Side-chain swaps in an antibody Fv against a zinc-dependent peptidase

The antibody covered a surface of the zinc-dependent peptidase where helices meet loops, offering aromatic rings and leucines for packing beside polar groups for hydrogen bonding.

Target sequence: MGGRTCIISLARLRQEFYGLPPDTSLFYERALKEAVHELGHLYGLLHCENPRCVMHFSNSLRDTDYKGSNFCRKCMHKLHSQE

Starting Fv: VH: QVQLVQSGAEVKKPGSSVKVSCKASGGTSKVNIIGWVRQAPGQGLEWVGSVNVNLGISNYARKFQGRVTITADKSSNIAYMELTSLRFEDTAVYYCARIELEIDPKTRYPRLSEKDVWGQGTTVTVSS VL: QSALTQPPSASGSPGQSVTISCTGTYNDIGNNDNISWYQQHAGKVPKLMIFEVSKRPSGVPDRFSGSKSGNTASLTVSGLQAEDEADYYCSSYYFLLASRVFGGGTKLTVL

The two are predicted to dock like this:
Amino acid sequence: MGGRTCIISLARLRQEFYGLPPDTSLFYERALKEAVHELGHLYGLLHCENPRCVMHFSNSLRDTDYKGSNFCRKCMHKLHSQE
Amino acid sequence: QVQLVQSGAEVKKPGSSVKVSCKASGGTSKVNIIGWVRQAPGQGLEWVGSVNVNLGISNYARKFQGRVTITADKSSNIAYMELTSLRFEDTAVYYCARIELEIDPKTRYPRLSEKDVWGQGTTVTVSS
Amino acid sequence: QSALTQPPSASGSPGQSVTISCTGTYNDIGNNDNISWYQQHAGKVPKLMIFEVSKRPSGVPDRFSGSKSGNTASLTVSGLQAEDEADYYCSSYYFLLASRVFGGGTKLTVL
């Protein structure tokens, strides 16, 4: 196994944790964003201040829902420069 | 109104364990998180961890991982914090506090409530 | 990762204003609106004075105000009164981690 994947508590991404109606597709969208974010860390990326970048540190569900699941142009450049 | 009542003071030896209880009374809430905060003599407030009482989901500050277990009994509305392998520096007052969530009517996202409910504190003394 | 940094003490005379700073990282404060301030009198449990950077709970006087700029949050106590003498703690709450950190505390003395 290459490196340990960060342990993510996925329960906090569910609507139910906050007393809201369940939404399975939203949960999977949020989970994908968190997974890609942790992969970015494994590949050496730090947190990005661009709020639409997947490497942005989410402090709320709103932050997670606002950002995309893709690296921004600057973060993508950093990944390619490491090759 | 909601009150948090904690178990009584404990005197423990190094290497032993302590389990502090926190009973919520006086209300029902949709989502309740019980946080645990400690304060050593003459020191500041320090976060230990939390539990979502309704779902039984816990989270621990990194400093305490491996030594703390925070649980809840939903039917009795009691949260517990157990700290093992006690050291002299674990001597502190241990507070439980309610972290209540609400839905922001503008954004429809959850946010922290203004409600501020703390237990009375439980003094844990670790001495030989 | 990083503790929130507060000055260990602050002081002012009755009627003056005092500002207490709380400095952290971008993720502690800059992009985080879950910033709270707690007041603690000796031997008492902490009391919430400010939440969400600048909001006051019901019953907290409007002479207590909060703000942030960059990675620094501030608590301002205007019209200082003797009962304002206490320890003050800032706190960041990390919503998706269900976790919290506190600053080291500031002892406010009313001269």

Binder residues are marked HC (heavy chain) or LC (light chain), unmarked residues belong to the target, and numbering is sequential along each chain. All structures and binding outcomes were computed predictions, not measurements. Initially, the HC lay over Phe17, Tyr18 and the helix bearing Leu61, while the LC met His47 and the stretch from Phe57 to Leu61. Each variant was compared with its parent, the best design up to that point.

1. For LC leucine 96 to phenylalanine, the predicted verdict was improved binding. The leucine had rested against Ser58, Ser60 and Leu61. The ring kept these, reached Arg12, Leu13 and Tyr18, and its backbone hydrogen-bonded to that of Asn59. This wider coverage may have outweighed losses elsewhere, including the bond from LC Asn27 to His47. The variant became the parent.

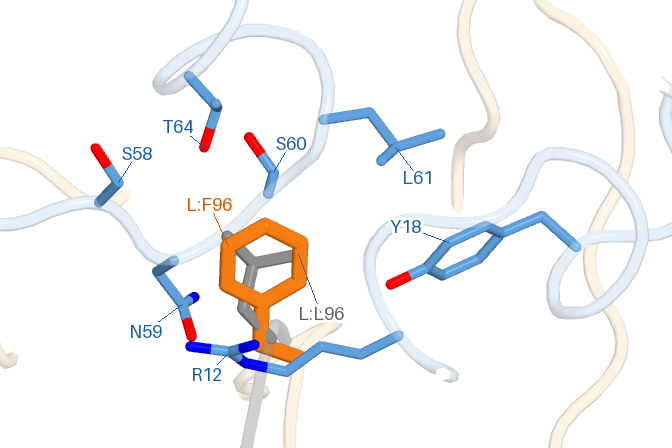
LC leucine 96 to phenylalanine near Arg12, Tyr18 and Ser58 to Leu61, with the old side chain gray, the new orange and target residues blue. The close-ups each come from a single predicted structure, whose polar contacts are dashed; the discussion ignores those that don't recur across predictions.

2. The HC isoleucine 57 to tryptophan variant showed poorer predicted binding. Isoleucine had lain against Phe17, but the new complex could not be placed reliably, so no contacts explained the decline. The bulky indole may have been hard to accommodate in this parent, which was retained.

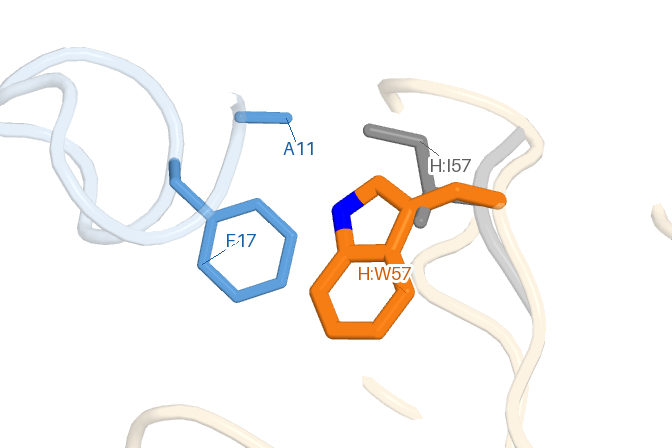
HC isoleucine 57 to tryptophan, laid onto the parent's pose beside Ala11 and Phe17.

3. If LC phenylalanine 95 was changed to proline, the Fv was expected to bind far worse. Phenylalanine had touched Ser60 and shared a backbone hydrogen bond with Asn59. Proline restricts the backbone and lacks an amide hydrogen, so it plausibly disturbed that pairing, although no dependable structure emerged. The swap was dropped.

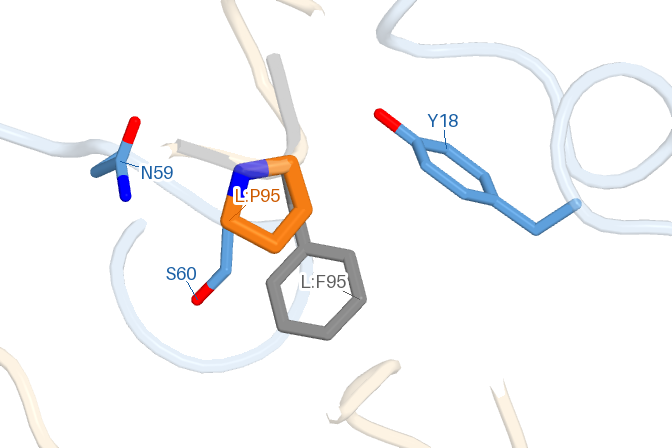
LC phenylalanine 95 to proline, laid onto the parent's pose near Tyr18, Asn59 and Ser60.

4. LC leucine 97 to tyrosine: modelled binding held about steady against the parent. Leucine had made no lasting contact, whereas tyrosine reached Phe57. The added aromatic contact brought no evident benefit, and the parent stayed.

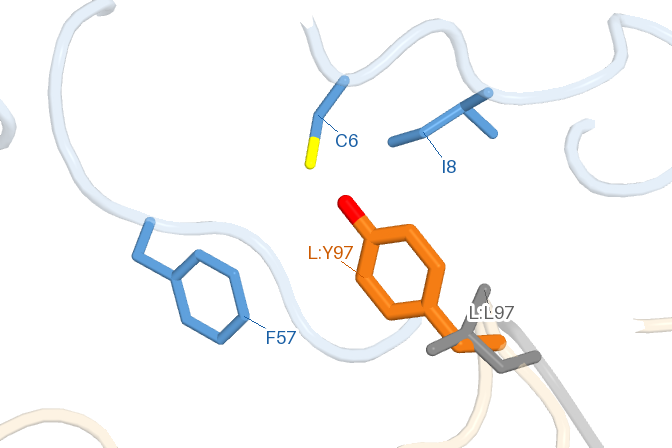
LC leucine 97 to tyrosine, with Cys6, Ile8 and Phe57.

5. For LC phenylalanine 95 to glutamine with LC phenylalanine 96 to leucine, the computed verdict was improved binding. Glutamine preserved the backbone pairing with Asn59 and the Ser60 contact, while adding packing against Tyr18 and a hydrogen bond to the Leu61 backbone. The restored leucine resumed its smaller footprint. Only the glutamine now differed from the start, suggesting that an amide able to meet exposed backbone suited this position better than a ring. Both swaps were carried forward.

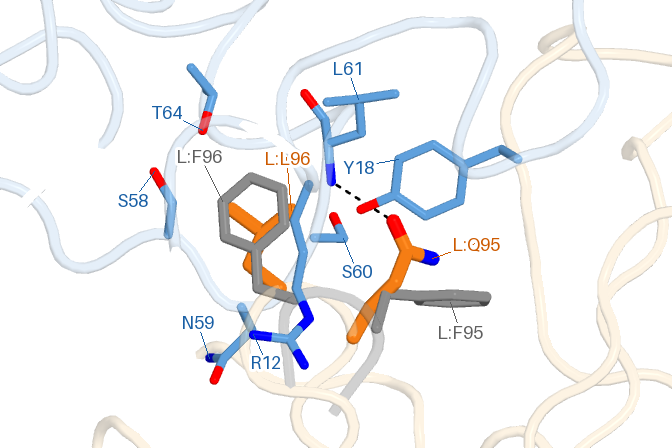
LC phenylalanine 95 to glutamine and LC phenylalanine 96 to leucine, near Tyr18 and Ser58 to Leu61.

6. The LC asparagine 27 to isoleucine variant showed essentially unchanged predicted binding. Packing against His47 replaced a hydrogen bond to it, and contact with Phe57 persisted. Nearby, LC Asn31 lost its bonds to Asn59 and gained one to His56, while LC Asn32 and LC Gln95 formed new ones to Asn59. These exchanges may have cancelled out, and the parent was kept.

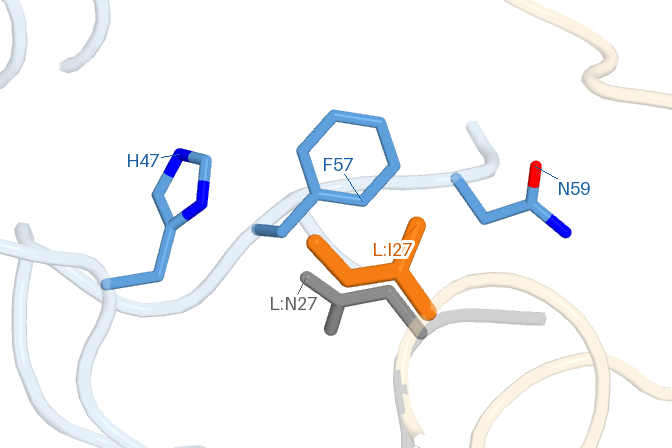
LC asparagine 27 to isoleucine, with His47, Phe57 and Asn59.

7. If HC proline 105 was changed to glutamate and LC isoleucine 35 to valine, the Fv was expected to bind about equally well. Neither position engaged the target consistently before or after, which probably explained the indifference. Neither swap was adopted.

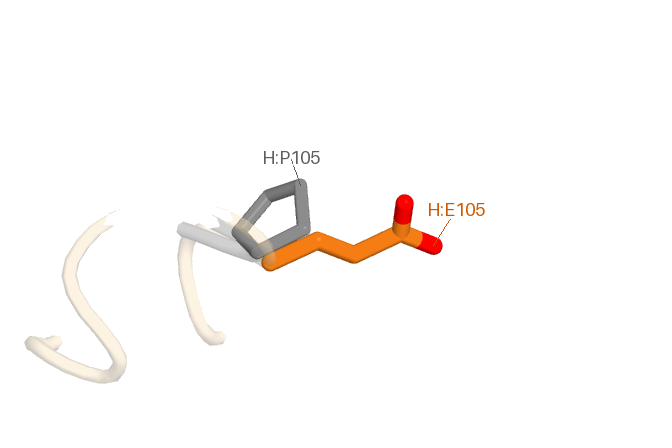
HC proline 105 to glutamate, with no target residue close enough to draw.

8. HC lysine 30 to serine: computed binding stayed roughly level. The long lysine had leaned on Gly19, which serine only grazed, and LC Tyr94 picked up contact with Phe57. The lysine therefore seemed to contribute little, though it remained in the parent.

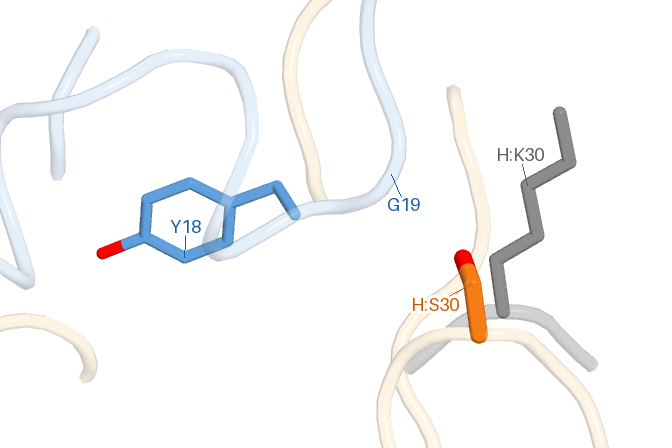
HC lysine 30 to serine, beside Tyr18 and Gly19.

9. For HC isoleucine 103 to valine, the predicted verdict was little change in binding. Both branched side chains met Leu20, so isoleucine's extra carbon appeared dispensable. The parent was left as it was.

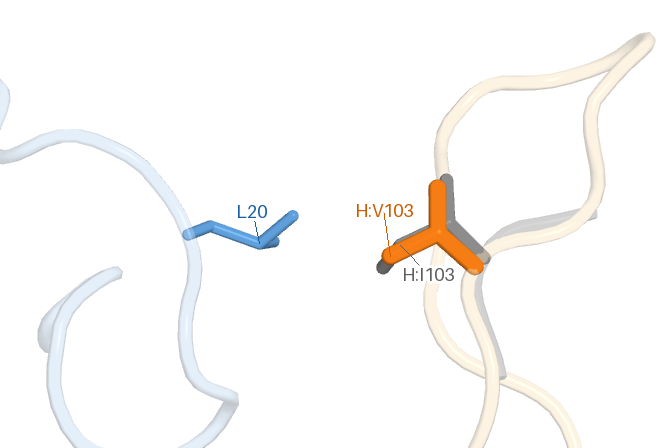
HC isoleucine 103 to valine, beside Leu20.

10. The variant combining HC valine 31 to isoleucine, HC proline 110 to leucine and LC glutamine 95 to leucine showed far poorer predicted binding. Each original residue had touched Tyr18, and the proline also met Leu20 and Leu61. The new complex had no trustworthy arrangement. Crowding around Tyr18, a reshaped loop or loss of the glutamine's amide could each have contributed, and the set was discarded.

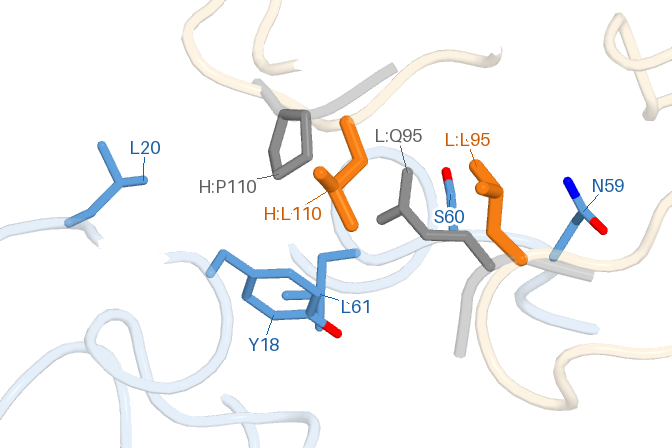
LC glutamine 95 to leucine and HC proline 110 to leucine, with Tyr18, Leu20 and Asn59 to Leu61.

11. If HC isoleucine 57 was changed to tryptophan, LC asparagine 32 to threonine and LC leucine 97 to tyrosine, the Fv was expected to bind better. Tryptophan extended the contact with Phe17 to Ile8 and Arg12. Tyrosine lay against Arg12 and Phe57, where leucine had only brushed Arg12. Threonine stayed against Asn59, which exchanged its hydrogen bonds with LC Asn31 for bonds with LC Asn34 and the LC Tyr93 backbone. Alone in an earlier parent, the tryptophan had hurt and the tyrosine had been neutral, so context apparently mattered and no single swap could be credited. All three were carried forward.

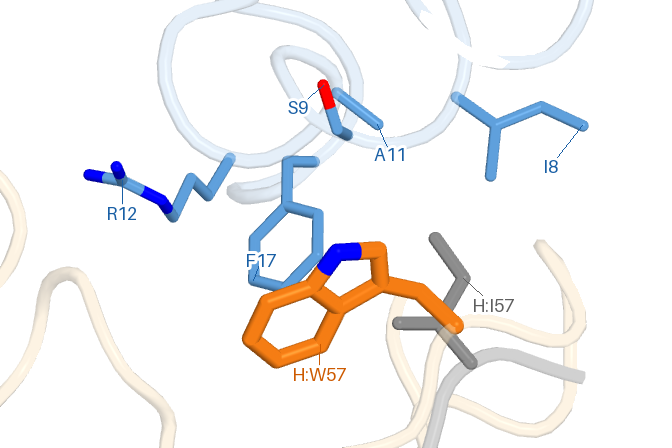
HC isoleucine 57 to tryptophan, near Ile8, Arg12 and Phe17.

12. HC proline 110 to aspartate, LC threonine 32 to proline and LC tyrosine 93 to phenylalanine: modelled binding deteriorated sharply. The HC proline had sat among Tyr18, Leu20 and Leu61, and both LC residues had engaged Asn59. A charge in that nonpolar patch or a constrained backbone beside Asn59 might have been responsible, but the variant's placement was too uncertain to tell. The parent stood.

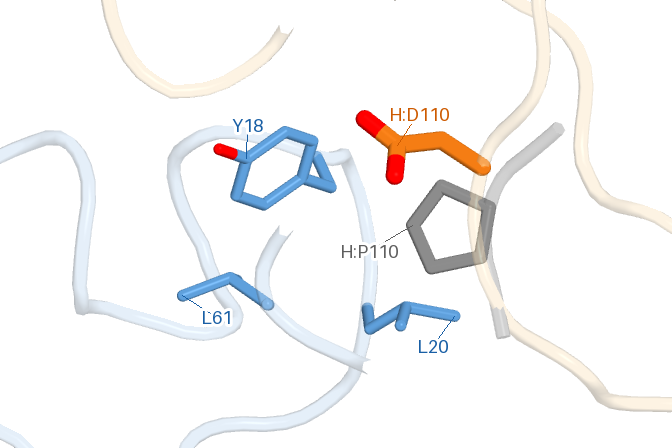
HC proline 110 to aspartate, with Tyr18, Leu20 and Leu61.

13. For LC asparagine 27 to isoleucine in this newer parent, the computed verdict was improved binding. Isoleucine again traded the His47 hydrogen bond for packing and stayed against Phe57, while LC Asn31 gained a bond to the Phe57 backbone. Unlike in variant 6, LC Asn31 had no bonds to Asn59 left to lose, which may have let the nonpolar contact pay off. The swap was kept.

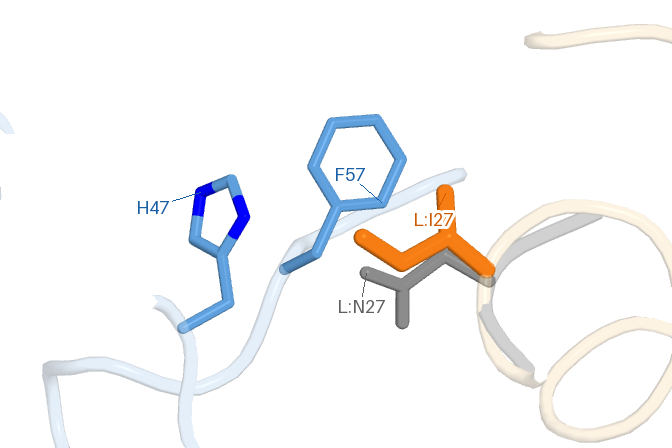
LC asparagine 27 to isoleucine, beside His47 and Phe57.

14. The LC tyrosine 94 to phenylalanine variant showed much the same predicted binding. Either ring rested on Phe57, implying that the hydroxyl mattered little. The parent kept its tyrosine.

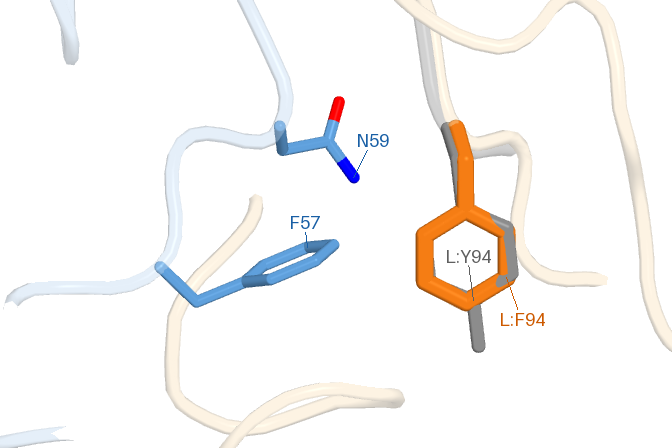
LC tyrosine 94 to phenylalanine, with Phe57 and Asn59.

15. If HC tryptophan 57 was changed to methionine and LC tyrosine 94 to leucine, the Fv was expected to bind far worse. Methionine held Phe17 and reached Ala11 but gave up Ile8 and Arg12, while leucine kept Phe57 and added Arg4. LC Tyr26 also lost its bond to the Glu49 backbone and its packing against His56. New contacts elsewhere apparently could not replace broad aromatic surfaces, although neither swap was isolated. Both were rejected.

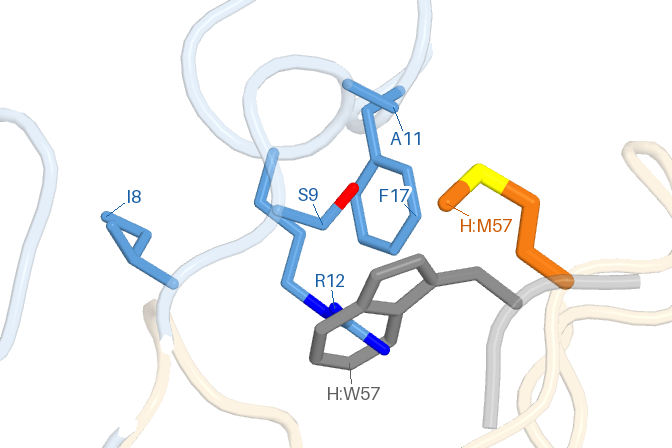
HC tryptophan 57 to methionine, near Ile8, Ala11, Arg12 and Phe17.

The best design was variant 13, which differed from the start by HC Trp57, LC Ile27, LC Thr32, LC Gln95 and LC Tyr97. It was predicted to bind far better than the starting Fv, with moderate confidence in its interface.

Final Fv: VH: QVQLVQSGAEVKKPGSSVKVSCKASGGTSKVNIIGWVRQAPGQGLEWVGSVNVNLGWSNYARKFQGRVTITADKSSNIAYMELTSLRFEDTAVYYCARIELEIDPKTRYPRLSEKDVWGQGTTVTVSS VL: QSALTQPPSASGSPGQSVTISCTGTYIDIGNTDNISWYQQHAGKVPKLMIFEVSKRPSGVPDRFSGSKSGNTASLTVSGLQAEDEADYYCSSYYQLYASRVFGGGTKLTVL

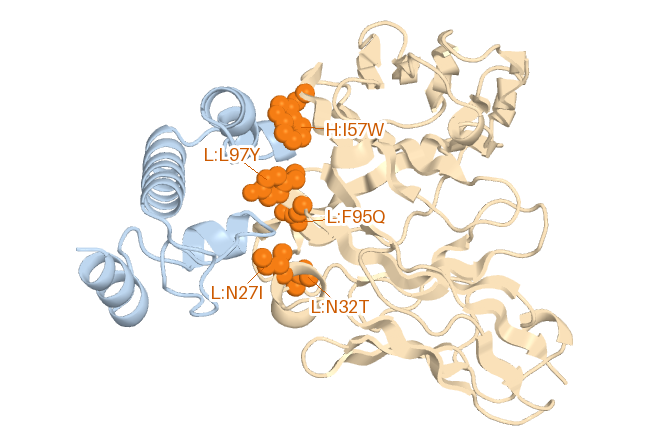
The final complex, with the target pale blue, the binder pale orange and side chains that differ from the start as orange spheres.

Overall, the predictions favored hydrogen bonding around Asn59, flanked by nonpolar packing. The polar center was served by glutamine at LC 95, the backbones of LC 93, 95 and 96, and small polar side chains at LC 32 and 34. Around it, the preferred combination placed isoleucine at LC 27 against His47, aromatic rings at LC 94 and 97 against Phe57, and tryptophan at HC 57 across Ile8, Arg12 and Phe17, although the isoleucine and tryptophan were favored only alongside other swaps. HC Pro110 covered Tyr18, Leu20 and Leu61, and either isoleucine or valine sufficed at HC 103. The predictions disfavored proline at LC 95 and, on the weaker evidence of combined swaps, replacing HC Pro110, placing proline at LC 32, or removing the rings at HC 57 and LC 94 together.